Client: This site on a CASTOR ACT domain-containing protein from Acidobacteriota mixes hydrophobic side chains with acidic and basic ones. How does a binder cover the greasy parts without burying a charge unpaired?

The target is: MDHCSLHRQHSRCPHLSNASQAIQEGLLMESAIDILLRTSVEIAPESFAIVSVSFDTWHRLVSEPDRSPRMTAPFMVFMDKYEVTMVLDEIDLAKMRPGLEDAKIETGYRLLTFDTVMDFDVIGFIAEVSRILAAAEIPILPLSAFSRDHLLIKQMHLAAALKALGPHVKELC

The starting minibinder is: MKEVRELAGSFDDNDHYAEAKAFLKEQGASPETIVRAYDLLYELKLIVYERYPDKRDDVTFRLYLDGDDVEVELEV

Predicted structure:
């Protein structure tokens, strides 16, 4: 449906010079602003927590078959050299609480998904989203998956975030 | 005019949020109304998890929409 209509190639402007043609060929690359304008933003229904666990706690979790996230909601696990960070539904966190007594937990996040498949070479998408929300003074935590970008936003900021994003996106759903 | 929809099934297996979203969009509800419905459903699901664990496999929520006002009830 998206690509096209077979008609897209017929809308080109024929009067551009060679230097202008090179500029237009660079400009034919879709900008982050243009991508956003055709992007639907999905609002996940869950309340998410961001959890930091130690490597010892993480190793114990992965060694126990019944403690792995078996989620009906989105989740993320990211291990860097300092800790293991998990993003998960607060209901799922409640099921995991035994054994996480020393974890650092921040609750009350909502997940927004920018429902457009991104090439890895897209430039400036998160920068443009961040600019919009920073201008509205809204803290964000961006997450990039293989094909799509996401944001975590505190519940208290959600209404303002939707208001700030609305003019820049295809729809909020 | 008050519109009503039942959302039935298992606490963990049914996508009550997707059903609520679809119903509310059909009624022309704003994104803000859909988010309020999500919040209400999420709160009731937490109550079922904590206080009514024997109902997790067979819960029914009743969603009401009257203009922009959304309410959700747990049916016992």
């Amino acid at each position: 449906m998206d690509h096209c209509s077979l008609h897209r190639q017929h809308s080109r402007c024929p009067h551009l010079s060679n230097a202008s043609q090179a500029i237009q060929e660079g400009l034919l690359m879709e900008s982050a602003i243009d991508i956003l304008l055709r992007t639907s933003v999905e609002i996940a229904p869950e309340s998410f927590a961001i959890v930091s666990v130690s490597f010892d706690t993480w190793h114990r979790l992965v060694s126990e078959p019944d403690r792995s996230p078996r989620m009906t909601a989105p989740f993320m696990v990211f291990m860097d050299k300092y800790e293991v960070t998990m993003v998960l539904d607060e209901i799922d966190l409640a099921k995991m609480r035994p054994g996480l007594e020393d974890a650092k937990i921040e609750t009350g996040y909502r997940l927004l998904t920018f429902d457009t498949v991104m090439d890895f070479d897209v430039i400036g998408f998160i920068a443009e989203v961040s600019r919009i929300l920073a201008a509205a003074e809204i803290p964000i935590l961006p997450l990039s998956a293989f094909s799509r970008d996401h944001l975590l936003i505190k519940q208290m900021h959600l209404a303002a975030a939707l208001k700030a994003l609305g003019p820049h996106v295809k729809e909020l759903c | 005019m008050k519109e009503v929809r039942e959302l039935a099934g298992s606490f963990d297996d049914n996508d009550h949020y997707a059903e609520a979203k679809a119903f509310l969009k059909e009624q022309g509800a704003s994104p803000e109304t859909i988010v309020r419905a999500y919040d209400l459903l999420y709160e009731l699901k937490l109550i079922v998890y904590e206080r009514y664990p024997d109902k997790r496999d067979d819960v029914t929520f009743r969603l009401y929409l009257d203009g922009d006002d959304v309410e959700v009830e747990l049916e016992v």

Consultant: We can compare each variant of the binder with the baseline, the best design so far. All structures and binding outcomes here are computed, not measured.

Client: Can a variant with K21W and K25Q in helix 1, plus Y38I in helix 2, out-bind the baseline?

Consultant: No, it is predicted to fall far short. In the baseline, K21 rests against target C173, K25 grazes target E171 and C173, and Y38 covers target P45. The variant has no reliable placement, so its contacts can't show which substitution matters.

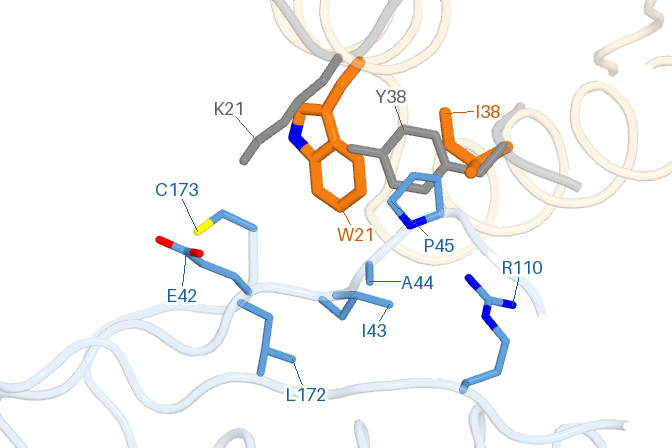
Y38I and K21W near target P45 and C173, with old side chains gray, new ones orange and target residues blue. Only one of the repeated predictions is pictured each time, with dashes for its possible hydrogen bonds; the text counts only contacts that most of the models share.

Client: Tell me whether K21E with Y42W, in helix 2, affects binding.

Consultant: It seems to: predicted binding weakens sharply, leaving no dependable pose. Binder Y42 nestles among target E46, S47, D89 and I91, hydrogen bonding to D89 and the backbone of S47 and I91. Tryptophan is bulkier and lacks the hydroxyl, though the charge reversal at binder position 21 could also be responsible.

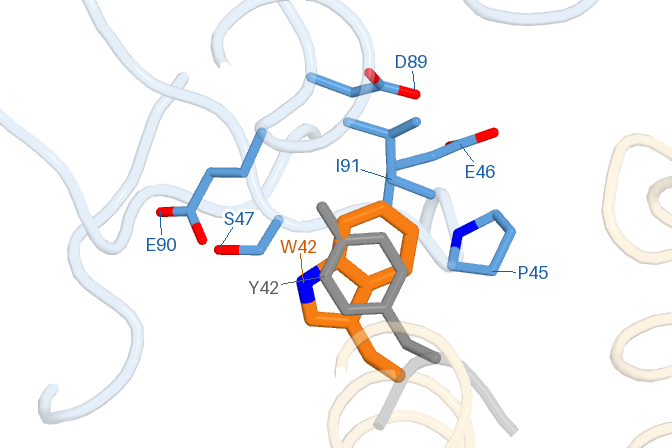
Y42W among target E46, S47, D89 and I91.

Client: Any binding benefit from Y42E with Y49F, further along helix 2?

Consultant: None. The pair is a large predicted liability, with no trustworthy complex. Glutamate removes the ring and would put an acid beside target D89, a plausible repulsion. Binder Y49 lies against target K95, but the effect of losing its hydroxyl can't be separated here.

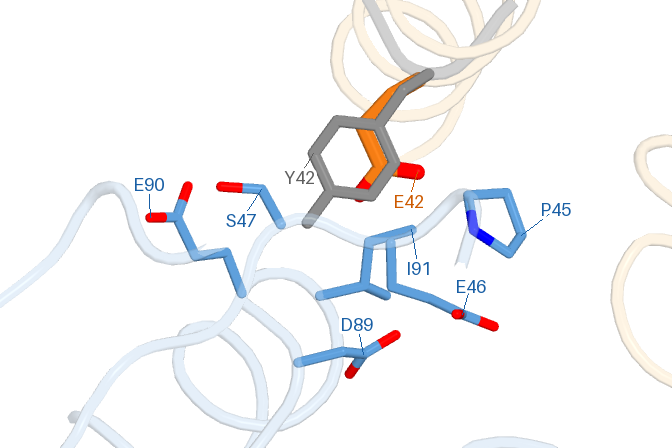
Y42E near target S47, D89 and E90.

Client: Can the K21W and K25L variant beat the baseline?

Consultant: No, its computed binding is far weaker and its placement uncertain. Both binder lysines sit near C173, at the end of the target chain. Hydrophobic replacements may forfeit attraction to nearby acidic groups, or tryptophan may not fit.

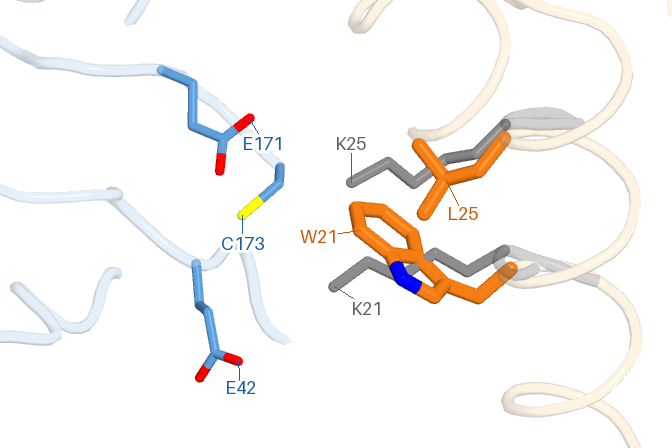
K21W and K25L laid onto the earlier design's pose, near target E171 and C173.

Client: Tell me whether K25A, D39E and Y42F together affect binding.

Consultant: They seem to: modelled binding drops steeply, and no convincing pose emerges. D39, in binder helix 2, forms a salt bridge with target R110, which a longer acid might misalign. Phenylalanine keeps the ring of binder Y42 but cannot make its side-chain hydrogen bonds. Neither effect is isolated from the other or from K25A.

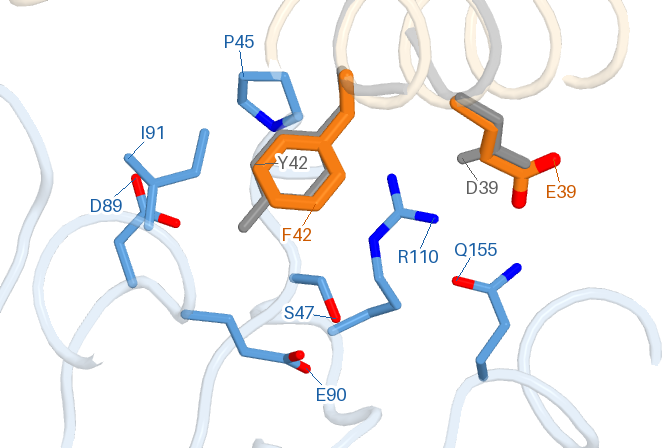
Y42F and D39E laid onto the earlier design's pose, near target D89 and R110.

Client: Any benefit from K21F alone?

Consultant: None. It's a major predicted liability, enough to leave the pose unresolved. A rigid ring apparently can't replace the flexible, charged lysine beside target C173. Losing that lysine may also contribute to the earlier results with tryptophan and glutamate.

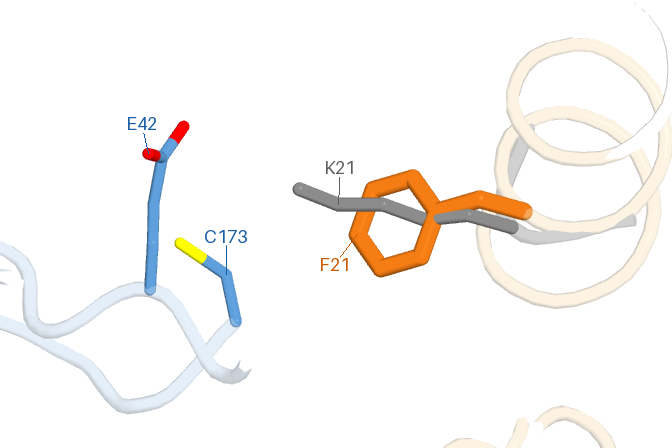
K21F laid onto the earlier design's pose, beside target E42 and C173.

Client: Can P31E, early in helix 2, out-bind the baseline?

Consultant: No, it falls far short in the prediction, without a credible bound arrangement. The proline leans on target L172, and a carboxylate probably pays too much to shed water against that leucine.

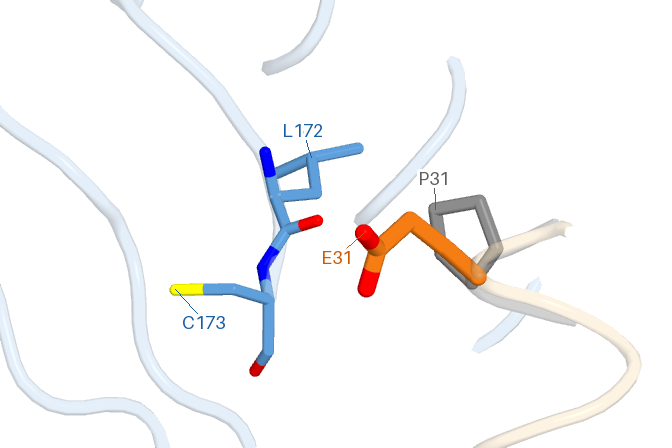
P31E beside target L172 and C173.

Client: Tell me whether P31F with V35K, a helical turn away, affects binding.

Consultant: It doesn't appear to: predicted binding is about level, so the starting design remains the baseline. F31 reaches beyond target L172 to I43, L162 and C173, while binder K45, L46 and Y49 gain contact with target I91. K35 keeps valine's contact with target I43 and adds L158, but approaches the target's positive R110. Repulsion may cancel the extra packing.

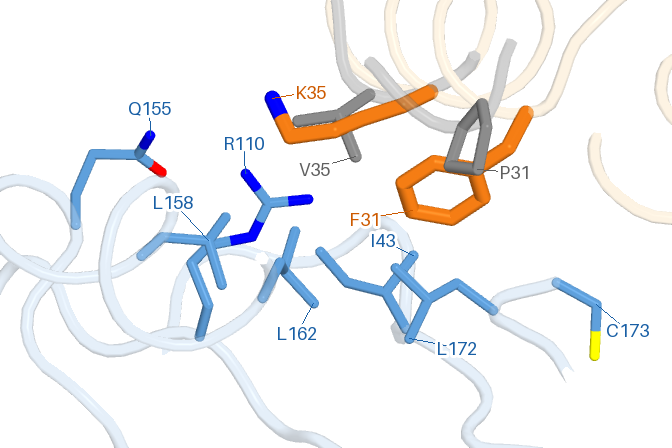
V35K and P31F near target I43, R110, L158 and L172.

Client: Any binding benefit from Y17F, in helix 1?

Consultant: Yes, a predicted benefit, and this becomes the baseline. Either ring sits against target P45, so the contacts don't explain the gain. Perhaps the hydroxyl is costly to bury beside a nonpolar proline.

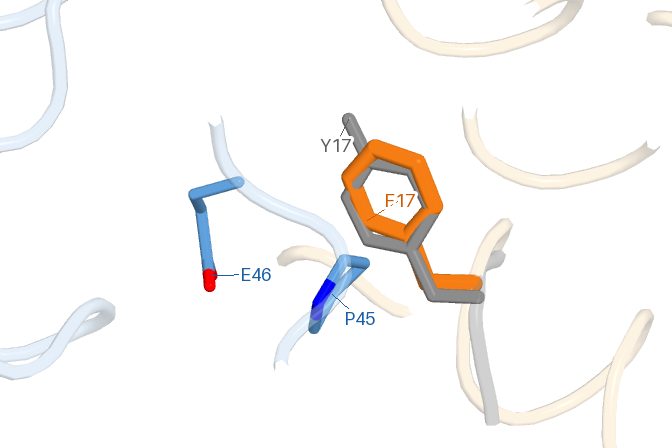
Y17F beside target P45 and E46.

Client: Can Y38F, Y42H and L46M, all in helix 2, improve on that?

Consultant: No, the variant is predicted to bind far worse and can't be placed with confidence. In the baseline, Y38 covers target A44 and P45, L46 brushes target I91, and Y42 hydrogen bonds to target D89 and nearby backbone. Histidine may be too short for those partners, although the other substitutions could contribute.

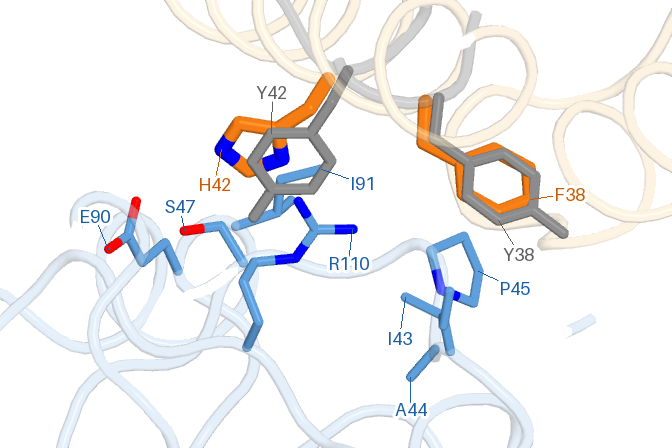
Y42H and Y38F near target A44, P45, S47 and I91.

Client: Tell me whether A18D, in helix 1, with P31I affects binding.

Consultant: It seems to: predicted binding improves, and both join the baseline. I31 keeps the contact with target L172 and adds I43 and C173, while binder V35 loses touch with I43. Binder position 18 has no steady contact before or after, so fuller hydrophobic coverage by isoleucine is the likelier explanation, though it isn't isolated.

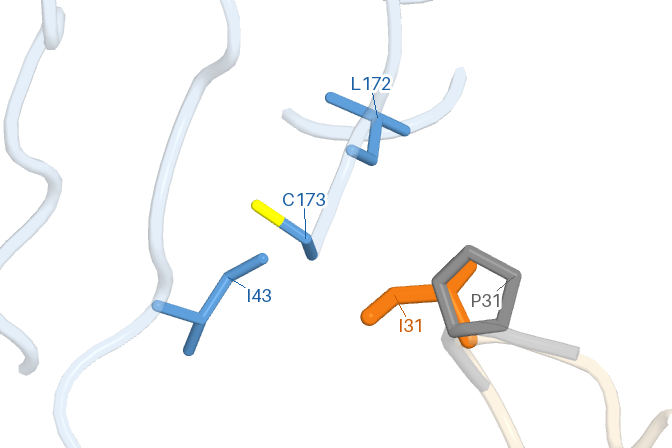
P31I beside target I43, L172 and C173.

Client: Any benefit from D13T, in a loop, with N14G in helix 1?

Consultant: No predicted benefit, no harm, and the baseline stands. Binder position 13 has no lasting contact either way. Glycine removes N14's hydrogen bond to the backbone of target T72, suggesting that bond is dispensable.

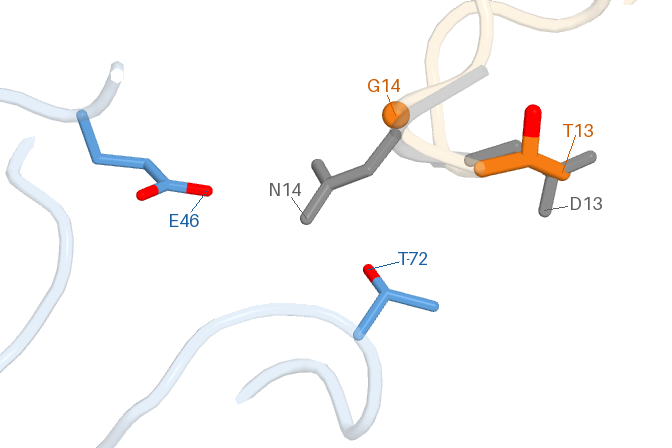
N14G and D13T near target E46 and T72.

Client: Can D13T with H16I, in helix 1, and Y49F out-bind the baseline?

Consultant: Yes, it is predicted to, and all three carry forward. Binder positions 13 and 16 make no steady contact. F49 leaves target K95 but stays on I91, where binder K45 and L46 now join it. Meanwhile, binder K21 loses target C173, and Y42 loses its hydrogen bonds to the target backbone at S47 and I91. Enclosing I91 may outweigh those losses, but no single substitution earns the credit.

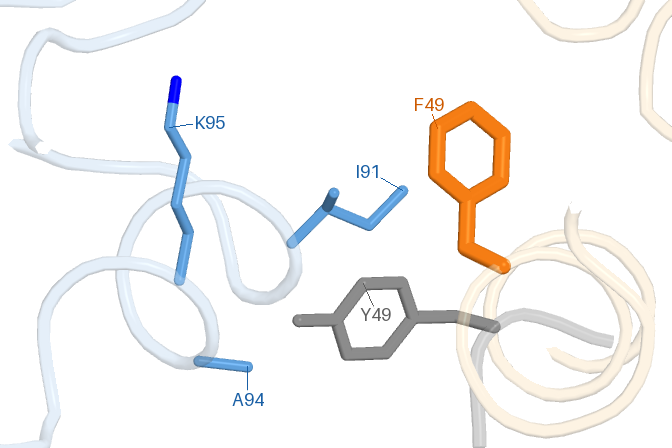
Y49F near target I91, A94 and K95.

Client: Tell me whether D69E, in strand 3, affects binding.

Consultant: It doesn't appear to in the prediction, so D69 stays. The charge is unchanged, and neither acid steadily touches the target.

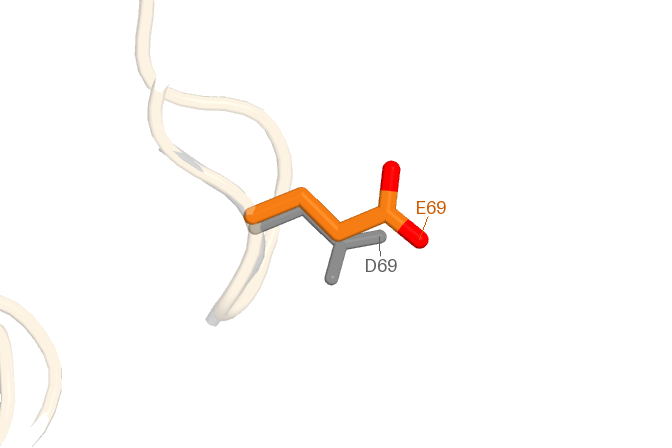
D69E, with no target residue close enough to draw.

Client: Any benefit from N14G with K45M in helix 2 and D58T in a loop?

Consultant: None. They're a predicted liability and aren't kept. M45 still contacts target I91 and removes a positive charge near target R70, while binder Y42 regains packing and backbone hydrogen bonds. G14 gives up a glancing contact with target P45 and E46, and binder position 58 has no steady partner. These contacts don't readily explain the decline.

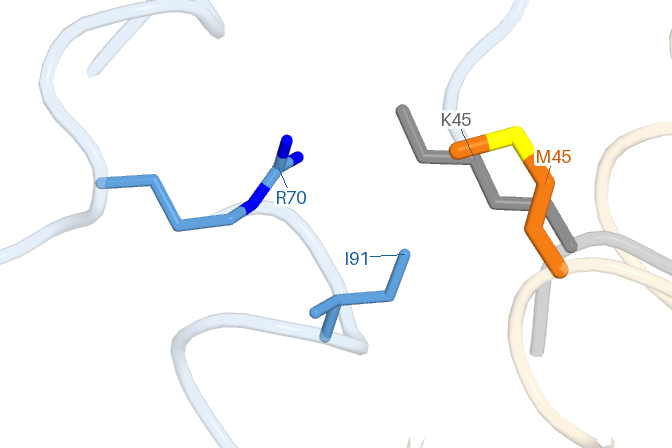
K45M beside target R70 and I91.

Client: Can K45E alone beat the baseline?

Consultant: No, its modelled binding falls short. Glutamate forms a salt bridge with target R70 and keeps I91, and binder Y42 recovers hydrogen bonds to the target backbone. That all looks favorable, so the cause is unclear. With methionine also appearing in a poorer variant, lysine may offer something these contacts miss.

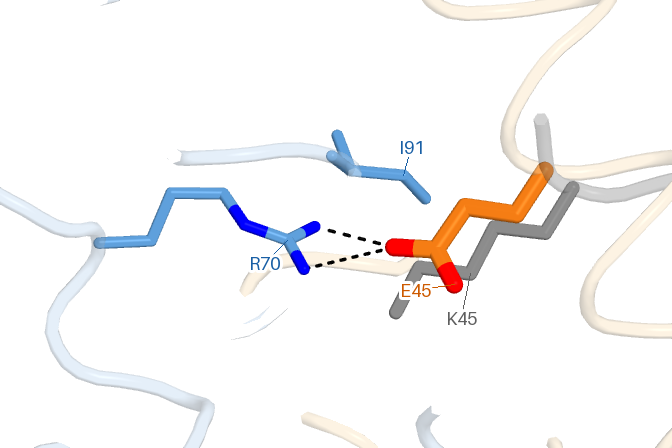
K45E beside target R70 and I91.

Client: Tell me whether the loop substitution R56V affects binding.

Consultant: It doesn't appear to: computed binding is similar, and R56 stays. Neither side chain holds a target contact. Elsewhere, binder D12 gains a salt bridge to target R70, and binder N14 and D39 gain hydrogen bonds to target E46 and Q155, respectively. Binder Y42 loses its bond to the backbone of target E90.

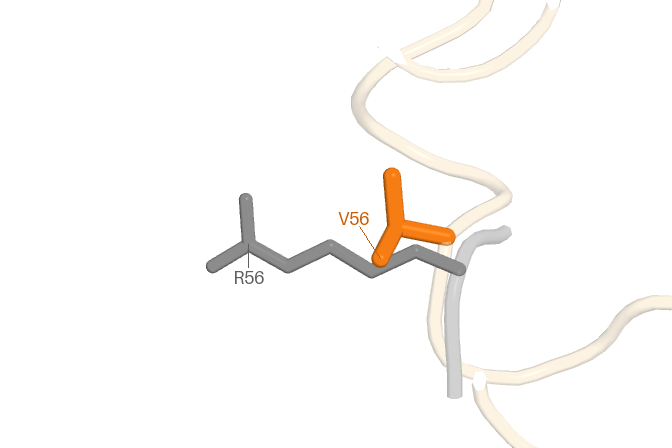
R56V, with no target residue close enough to draw.

Client: Which design is best overall?

Consultant: The one carrying D13T, H16I, Y17F, A18D, P31I and Y49F. It is predicted to bind far better than the start, with a confidently modelled interface.

Its sequence is: MKEVRELAGSFDTNDIFDEAKAFLKEQGASIETIVRAYDLLYELKLIVFERYPDKRDDVTFRLYLDGDDVEVELEV

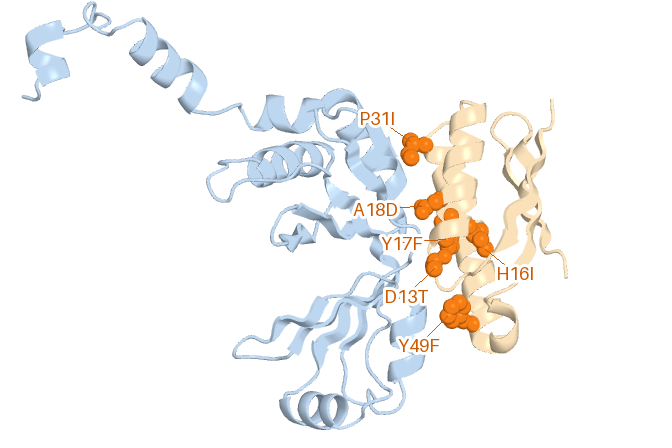
The final complex, with the target pale blue, the binder pale orange and side chains that differ from the start as orange spheres.

Client: So what does this target want from a binder?

Consultant: The predictions favor nonpolar cover for its hydrophobic patches. Binder F17 and the ring of Y38 lie over target P45, binder I31 meets target I43, L172 and C173, and binder K45, L46 and F49 surround target I91. Among the polar partners, binder Y42 hydrogen bonds to target D89 and the E90 backbone, while binder D39 and K25 form salt bridges with target R110 and E171, respectively.

On the binder, the predictions argue against an acid at 31, an aromatic ring in place of K21, and glutamate in place of K45, however attractive its salt bridge looks. They also favor keeping tyrosine at 42: every variant replacing it fares far worse, although each carries other substitutions too.